Student: What surface of the target does this nanobody cover?

Tutor: The target is an SDR family NAD(P)-dependent oxidoreductase from Burkholderia ubonensis, and the binder lies across several of its loops and neighbouring helices. Every structure and outcome here is computed, with no binding measured.

Student: This is the target sequence: MAPLVADLAVPEQVEAIVRTLAARFPTVDAIVNAAGGHVLRQSPPDAYADCLAGVARRWTDNFRKNTLSAVLLTEALLPHLRQPGGRIVFLSSIAAFRGSGVGCYGASKAALHPYTADLAKALGPKGVTVNTVAPGFVADTAFFGAALSDVQRKDKVAESLNGRAGTPDDIANTIGWLASPDALHVTGQVIQVNGGAERSR

And this is the starting binder: QVQLVESGGGLVQAGGTLKLSCAASGSISDLDQMAWYRQAPGKQRELVASINSDDETYYADSVKGRFTISKDNAENTLYLRMNSLKPEDTAVYYCKAIQIVGDTEYNYWGQGTQVTVSS

Here is the predicted structure of the unmutated complex.
Amino acid sequence: MAPLVADLAVPEQVEAIVRTLAARFPTVDAIVNAAGGHVLRQSPPDAYADCLAGVARRWTDNFRKNTLSAVLLTEALLPHLRQPGGRIVFLSSIAAFRGSGVGCYGASKAALHPYTADLAKALGPKGVTVNTVAPGFVADTAFFGAALSDVQRKDKVAESLNGRAGTPDDIANTIGWLASPDALHVTGQVIQVNGGAERSR
Amino acid sequence: QVQLVESGGGLVQAGGTLKLSCAASGSISDLDQMAWYRQAPGKQRELVASINSDDETYYADSVKGRFTISKDNAENTLYLRMNSLKPEDTAVYYCKAIQIVGDTEYNYWGQGTQVTVSS
């Protein structure tokens, strides 16, 4: 299937891609909200000036990218979600528990935790599970060979109790489990996948 | 941990030129953004110019056309060339860098260098 392109923080664009999906796939089995990221990467250089207007823009943009996008996609797909048997998974971050240095990224991810709880309460009676996965430091394959000379990156790896960065497969395996029949009694949870760098409460 | 050290400030007559340097203790190609700020006595610190990892640049309106930001990845140094200096450009100039590692944002500031433009 070809990818569908939309700004998930724009309601009209989300509605358009959901209409396209629903025309081909009238029932959705699982919603995995994996889009997001830190807005300073690839941002225009004037976007986040060191003033209150810049602070406001940074917080707003992180909320749009990491929180609103997941909420809009999920809300638009709910009428098409299989009941019973449907599954919703959000992606948070270890930064939701520790902060992200400057606060806005971690806060935007933490906002998904109470939404997970609210959706799980609403959809549980309909046989749907709703969970969040919170990754730790994850290295991609292009990153391993060149980037581990950096002190900050080495410190991130050292925080994991097993001495390694996570991989995309580490996260995908937990998402796959949560979406499977084997996890039907797991709902409303925030599951940290970080090699022990941050431990549950 | 990135340390930033500015140099090249000093006293110059109006209409003159200065070139500021900001030497980084590590590779600047790993930084997501670098910038020059300035703070005049009794004023808020303001963004002067910035450059991101894609070499896109920004200039405040008060300096556009007169100042040029650049970086040299091989020398791990950020520059600000200041032409046609005015007394209003008198300030302490600071280098700033932003590094994002995983989900954590790290901000680094230099100690500043004084630029004084005399009439």

Tutor: Numbering runs sequentially along each chain, with no antibody scheme. Mutations are always in the binder, and their contact partners belong to the target.

Student: Binder Asp55 has no steady contact, while Ile98 rests on target Leu40. Does Asp55→Gly + Ile98→Arg strengthen or weaken the complex?

Tutor: It strengthens the predicted complex, and both mutations carry forward. Arg98 keeps Leu40 and hydrogen-bonds to the target's Tyr48 backbone, while binder Lys96 gains a salt bridge to Asp50. These bonds may outweigh repulsion from nearby target Arg58, though neither mutation is isolated.

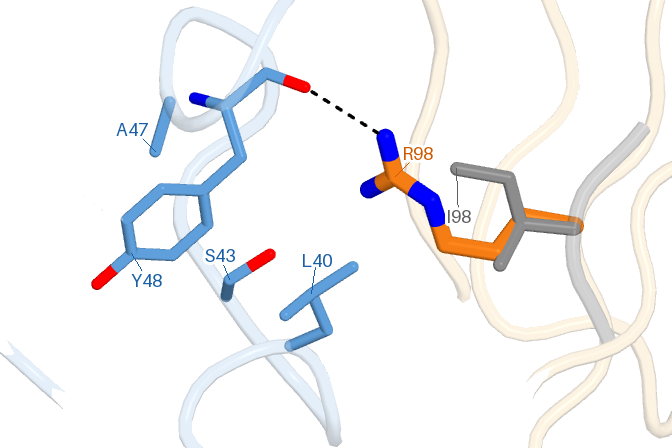
Ile98→Arg, with the old side chain gray, the new one orange, and target Leu40, Ser43, Ala47 and Tyr48 blue. Here and below, any dashes link polar atoms that lie close in one sampled model; the text counts only contacts that most of the models share.

Student: Arg98 now holds Leu40 and Tyr48, and binder Val101 lies against Gln152, Arg153 and Lys156. How would binding shift with Arg98→Tyr + Val101→Leu?

Tutor: It is predicted to weaken greatly. The pose shifts, Tyr98 keeps only Leu40, and Leu101 loses Arg153. The lost backbone bond or the altered side-chain shapes could be responsible.

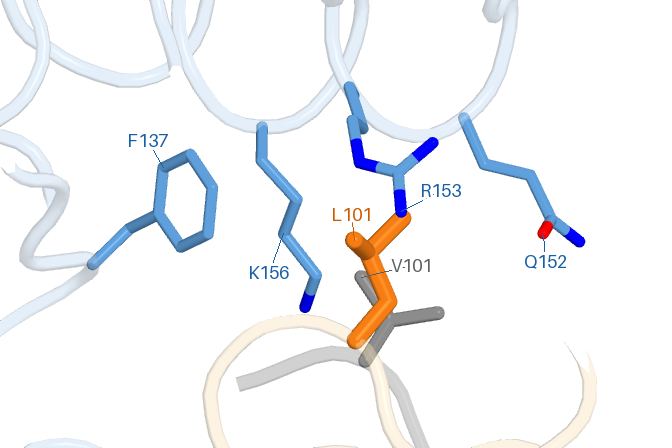
Val101→Leu beside target Phe137, Gln152, Arg153 and Lys156.

Student: Binder Thr57 grazes Pro45, and Tyr106 both leans on and hydrogen-bonds to Gln152. Is Thr57→Leu + Tyr106→Phe favourable for binding?

Tutor: No, it is predicted to be strongly unfavourable. The binder cannot be placed reliably, so new contacts are unknown. Phenylalanine lacks tyrosine's hydrogen-bonding hydroxyl, which may matter, but Leu57 could contribute too.

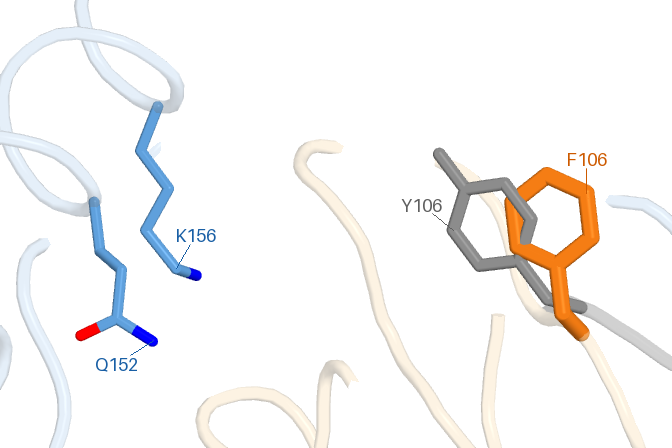
Tyr106→Phe beside target Gln152 and Lys156.

Student: Binder Val101 sits against the helix bearing Gln152, while Thr104 touches Ser100 and hydrogen-bonds to Lys156. What does Val101→Asp + Thr104→Ser do to recognition?

Tutor: Modelled recognition suffers badly. In a different pose, Asp101 only brushes target Arg41, and Ser104 scarcely reaches Val102. Putting a charge where valine was packed is plausibly costly, as is removing threonine's methyl group.

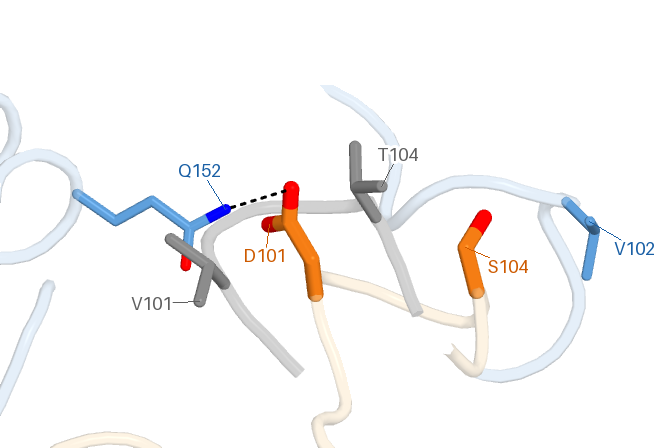
Val101→Asp + Thr104→Ser near target Val102 and Gln152, with the old binder laid onto the new pose.

Student: Binder Asn52 bonds to the backbone of Ser43, as Arg98 does to that of Tyr48. Any binding benefit from Asn52→Tyr + Arg98→Gly?

Tutor: None, it is a large predicted liability. The pose shifts, with Tyr52 against target Arg41 and Gly98 making no steady contact. Losing two anchors and the packing on Leu40 probably loosens the hold on this stretch.

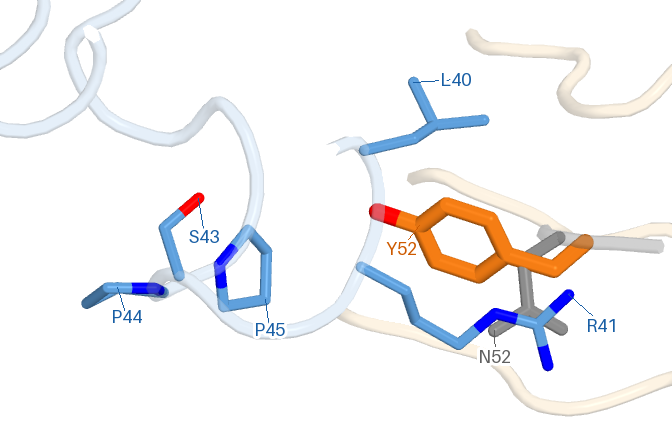
Asn52→Tyr beside target Leu40, Arg41, Ser43, Pro44 and Pro45.

Student: Binder Glu56 rests on Pro45, and Arg98 on Leu40. Would Glu56→Lys + Arg98→Phe bind less well than the best design so far?

Tutor: Yes, less well by prediction. Lys56 hardly reaches Pro45, and Phe98 meets Leu40 and Tyr48 without the backbone bond. Binder Lys96 also loses its salt bridge to Asp50, so the ring's packing may not repay the lost polar contacts.

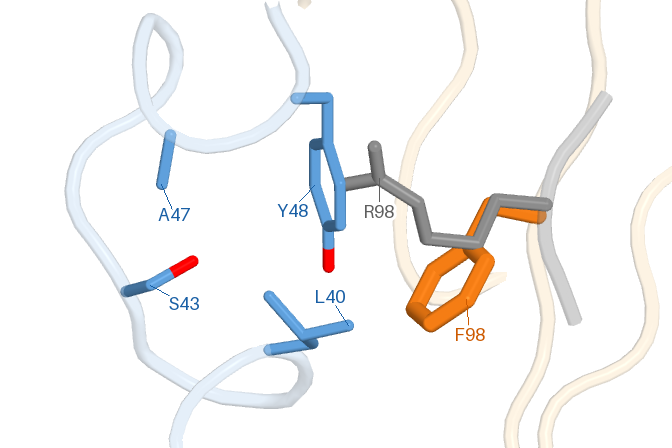
Arg98→Phe beside target Leu40, Ser43, Ala47 and Tyr48.

Student: Binder Tyr58 covers Pro45 and Asp46, and Lys96 pairs with Asp50. Does Tyr58→Asn + Lys96→Arg strengthen or weaken the complex?

Tutor: It weakens the modelled complex. Both new residues keep those partners, although binder Tyr37 loses its hydrogen bond to the Asp50 backbone. The contacts explain little, but asparagine may cover proline less well than an aromatic ring does.

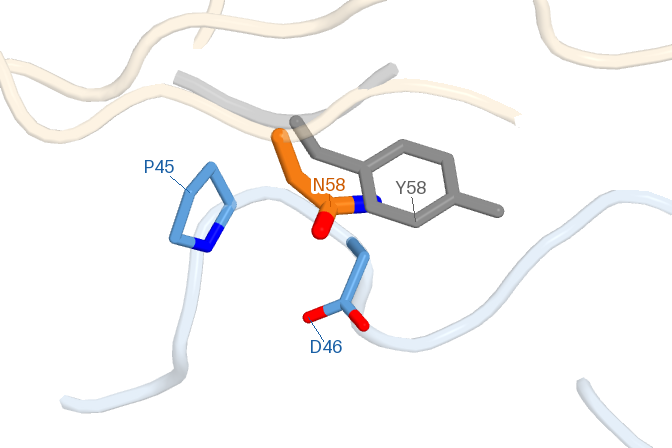
Tyr58→Asn beside target Pro45 and Asp46.

Student: Binder Gln33 bonds to the Pro45 backbone, and Ile100 nestles against His38 and Arg41. How would binding shift with Gln33→Trp + Ile100→Asn?

Tutor: It is expected to weaken sharply. The binder sits differently, with Trp33 along target Gln42, Ser43 and Pro44, and Asn100 keeping Arg41 but not His38. Either tryptophan's bulk or the loss of isoleucine's hydrophobic surface could upset the fit.

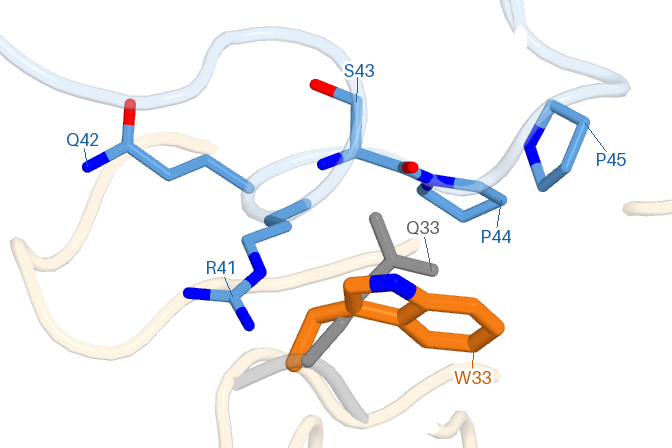
Gln33→Trp beside target Arg41 through Pro45, with the old binder laid onto the new pose.

Student: Binder Glu56 lies on Pro45, and Asn107 just brushes Val102. Is Glu56→Ser + Asn107→Gly a favourable change?

Tutor: Yes, the prediction is favourable, and both join the best design so far. Their own contacts stay much the same. Elsewhere, binder Asp32 gains a salt bridge to target Arg41, while binder Gly102 loses its backbone bond to that residue. The benefit may be indirect, through small loop adjustments.

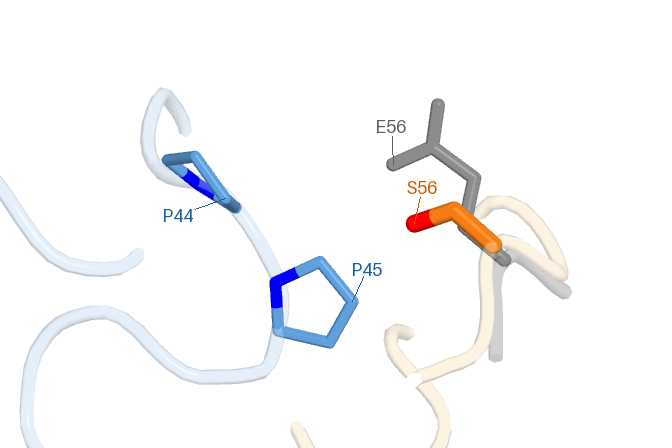
Glu56→Ser beside target Pro44 and Pro45.

Student: Binder Asp30 now touches Ala147 and Leu148 and bonds to the Ser149 backbone, while Val101 meets Gln152 and Lys156. How does Asp30→Ser + Val101→Trp affect recognition?

Tutor: Predicted recognition suffers. Trp101 reaches more of the target, including Phe137, Phe144 and Leu148, but Ser30 only grazes Ala147. Binder Gly102 and Thr104 lose their hydrogen bonds to His38 and Lys156, suggesting that the large ring displaces its neighbours.

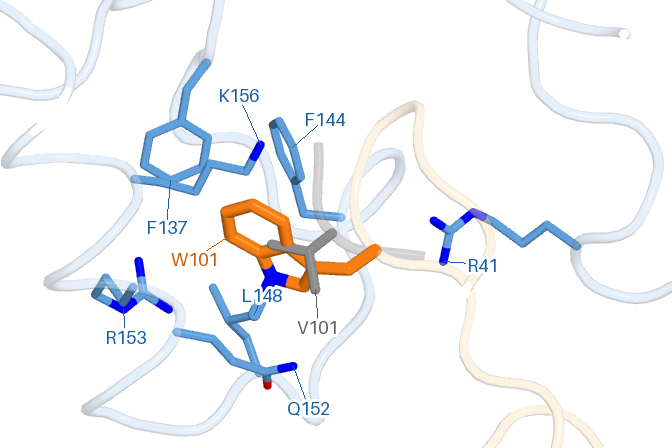
Val101→Trp among target residues including Phe137, Phe144, Leu148 and Lys156.

Student: Binder Ser50 bonds to the Pro45 backbone. Binder Glu105 forms a salt bridge with target Arg58 and backbone bonds with Ser100 and Val102. Any benefit from Ser50→Phe + Glu105→Lys?

Tutor: None, it is a severe computed liability, and no dependable pose emerges. Lysine could repel target Arg58, and phenylalanine could crowd Pro45.

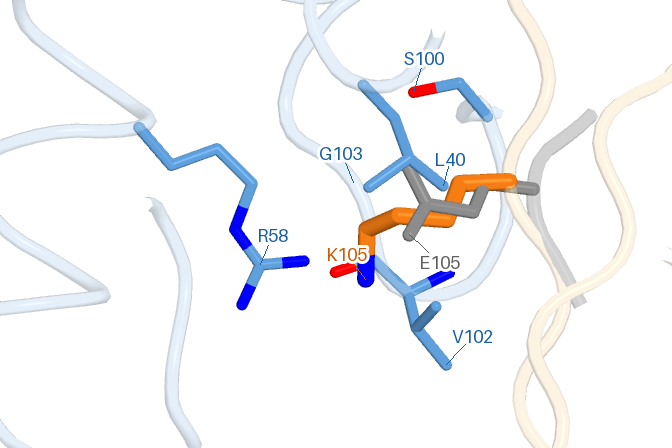
Glu105→Lys near target Arg58, Ser100 and Val102, with the variant laid onto the earlier design's pose.

Student: Binder Tyr58 covers Pro45 and Asp46, and Arg98 contacts Leu40 and Tyr48. Would Tyr58→Asn + Arg98→Gln bind less well than the best design so far?

Tutor: Yes, far less well in the prediction. Asn58 keeps both partners, but Gln98 retains only Leu40. Both designs with Asn58 fall behind, which hints that the ring matters without isolating its effect.

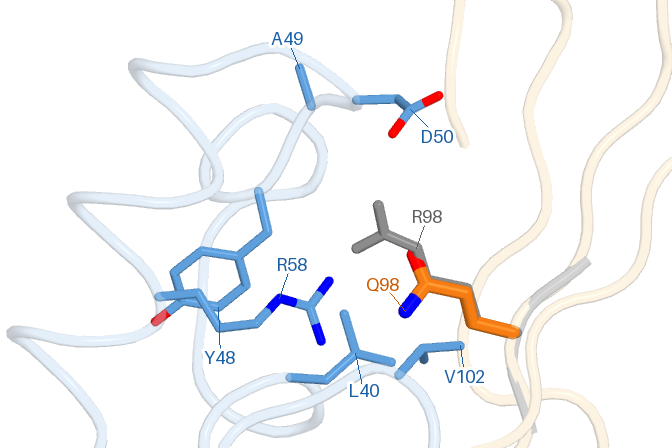
Arg98→Gln among target residues including Leu40, Tyr48 and Arg58.

Student: Starting from those same contacts, does Tyr58→Arg + Arg98→Gly strengthen or weaken the complex?

Tutor: It greatly weakens the predicted complex, leaving no trustworthy pose. Removing both the ring over target Pro45 and the side chain against Leu40 probably sacrifices too much packing.

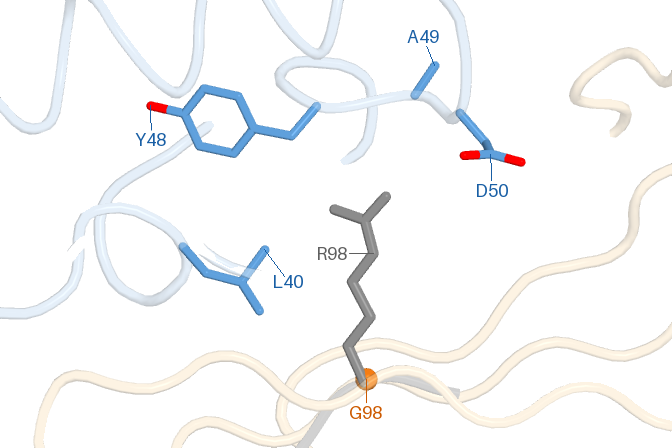
Arg98→Gly near target Leu40, Tyr48, Ala49 and Asp50, with the variant laid onto the earlier design's pose.

Student: Binder Asp30 holds the Ser149 backbone, and Val101 touches Gln152 and Lys156. How would binding shift with Asp30→Val + Val101→Trp?

Tutor: It is predicted to fall steeply, and the placement is too uncertain to read contacts. The Ser30 version with the same tryptophan suffers less, so branched, nonpolar valine seems to suit position 30 poorly in this setting.

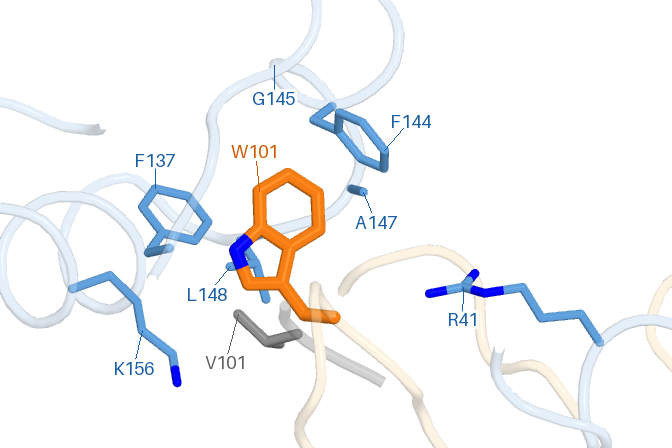
Val101→Trp among target residues including Arg41, Phe137, Phe144 and Leu148.

Student: Binder Ser27 has no steady contact, while Arg98 touches Leu40 and bonds to Tyr48, close to target Arg58. Is Ser27→Gly + Arg98→Ile favourable?

Tutor: Yes, it is predicted to be favourable, and both are kept. Gly27 makes a backbone-to-backbone hydrogen bond with target Val151, Ile98 retains Leu40, and binder Gln99 gains a bond to Asp150. Glycine's flexibility and relief from charge repulsion may together outweigh losing Tyr48.

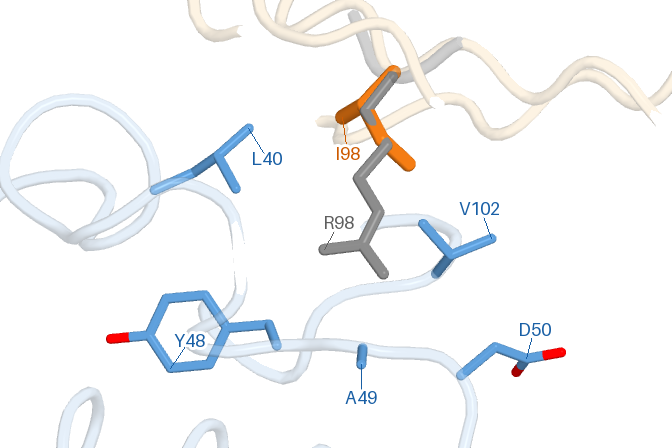
Arg98→Ile among target residues including Leu40, Tyr48 and Val102.

Student: Which design is best overall?

Tutor: That last one: QVQLVESGGGLVQAGGTLKLSCAASGGISDLDQMAWYRQAPGKQRELVASINSDGSTYYADSVKGRFTISKDNAENTLYLRMNSLKPEDTAVYYCKAIQIVGDTEYGYWGQGTQVTVSS

It carries Ser27→Gly + Asp55→Gly + Glu56→Ser + Asn107→Gly, with position 98 back to isoleucine. It is predicted to bind far better than the start, with a confidently modelled interface.

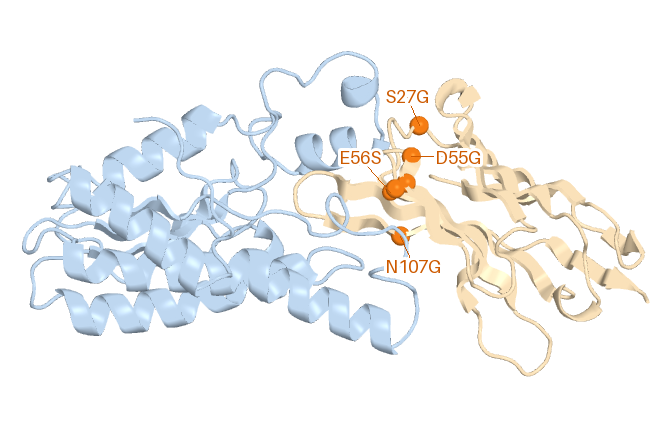
The whole final complex, with the target pale blue, the binder pale orange, and side chains that differ from the start as orange spheres.

Student: What does this target want from a binder?

Tutor: The predictions favour a CDR3 loop with aliphatic side chains: Ile98 on target Leu40, Ile100 on His38 and Arg41, and compact Val101 against the helix bearing Gln152 and Lys156. Arginine can also serve at 98. Beside these, they favour keeping binder Thr104 bonded to Lys156, acidic Glu105 along Ser100 and Val102, and Tyr106 against Gln152.

Around target Pro45, they favour the binder's aromatic Tyr58 and polar Gln33, Ser50 and Asn52, the last three bonding to the target backbone. Small residues suit binder positions 27, 55, 56 and 107.

The mutations come in pairs, so individual preferences remain inferences. Still, the predictions argue against glycine, glutamine or aromatics at binder position 98, extra bulk or negative charge at 101, large rings at 33, 50 or 52, replacing Asp30 with valine, and reversing the charge at 105.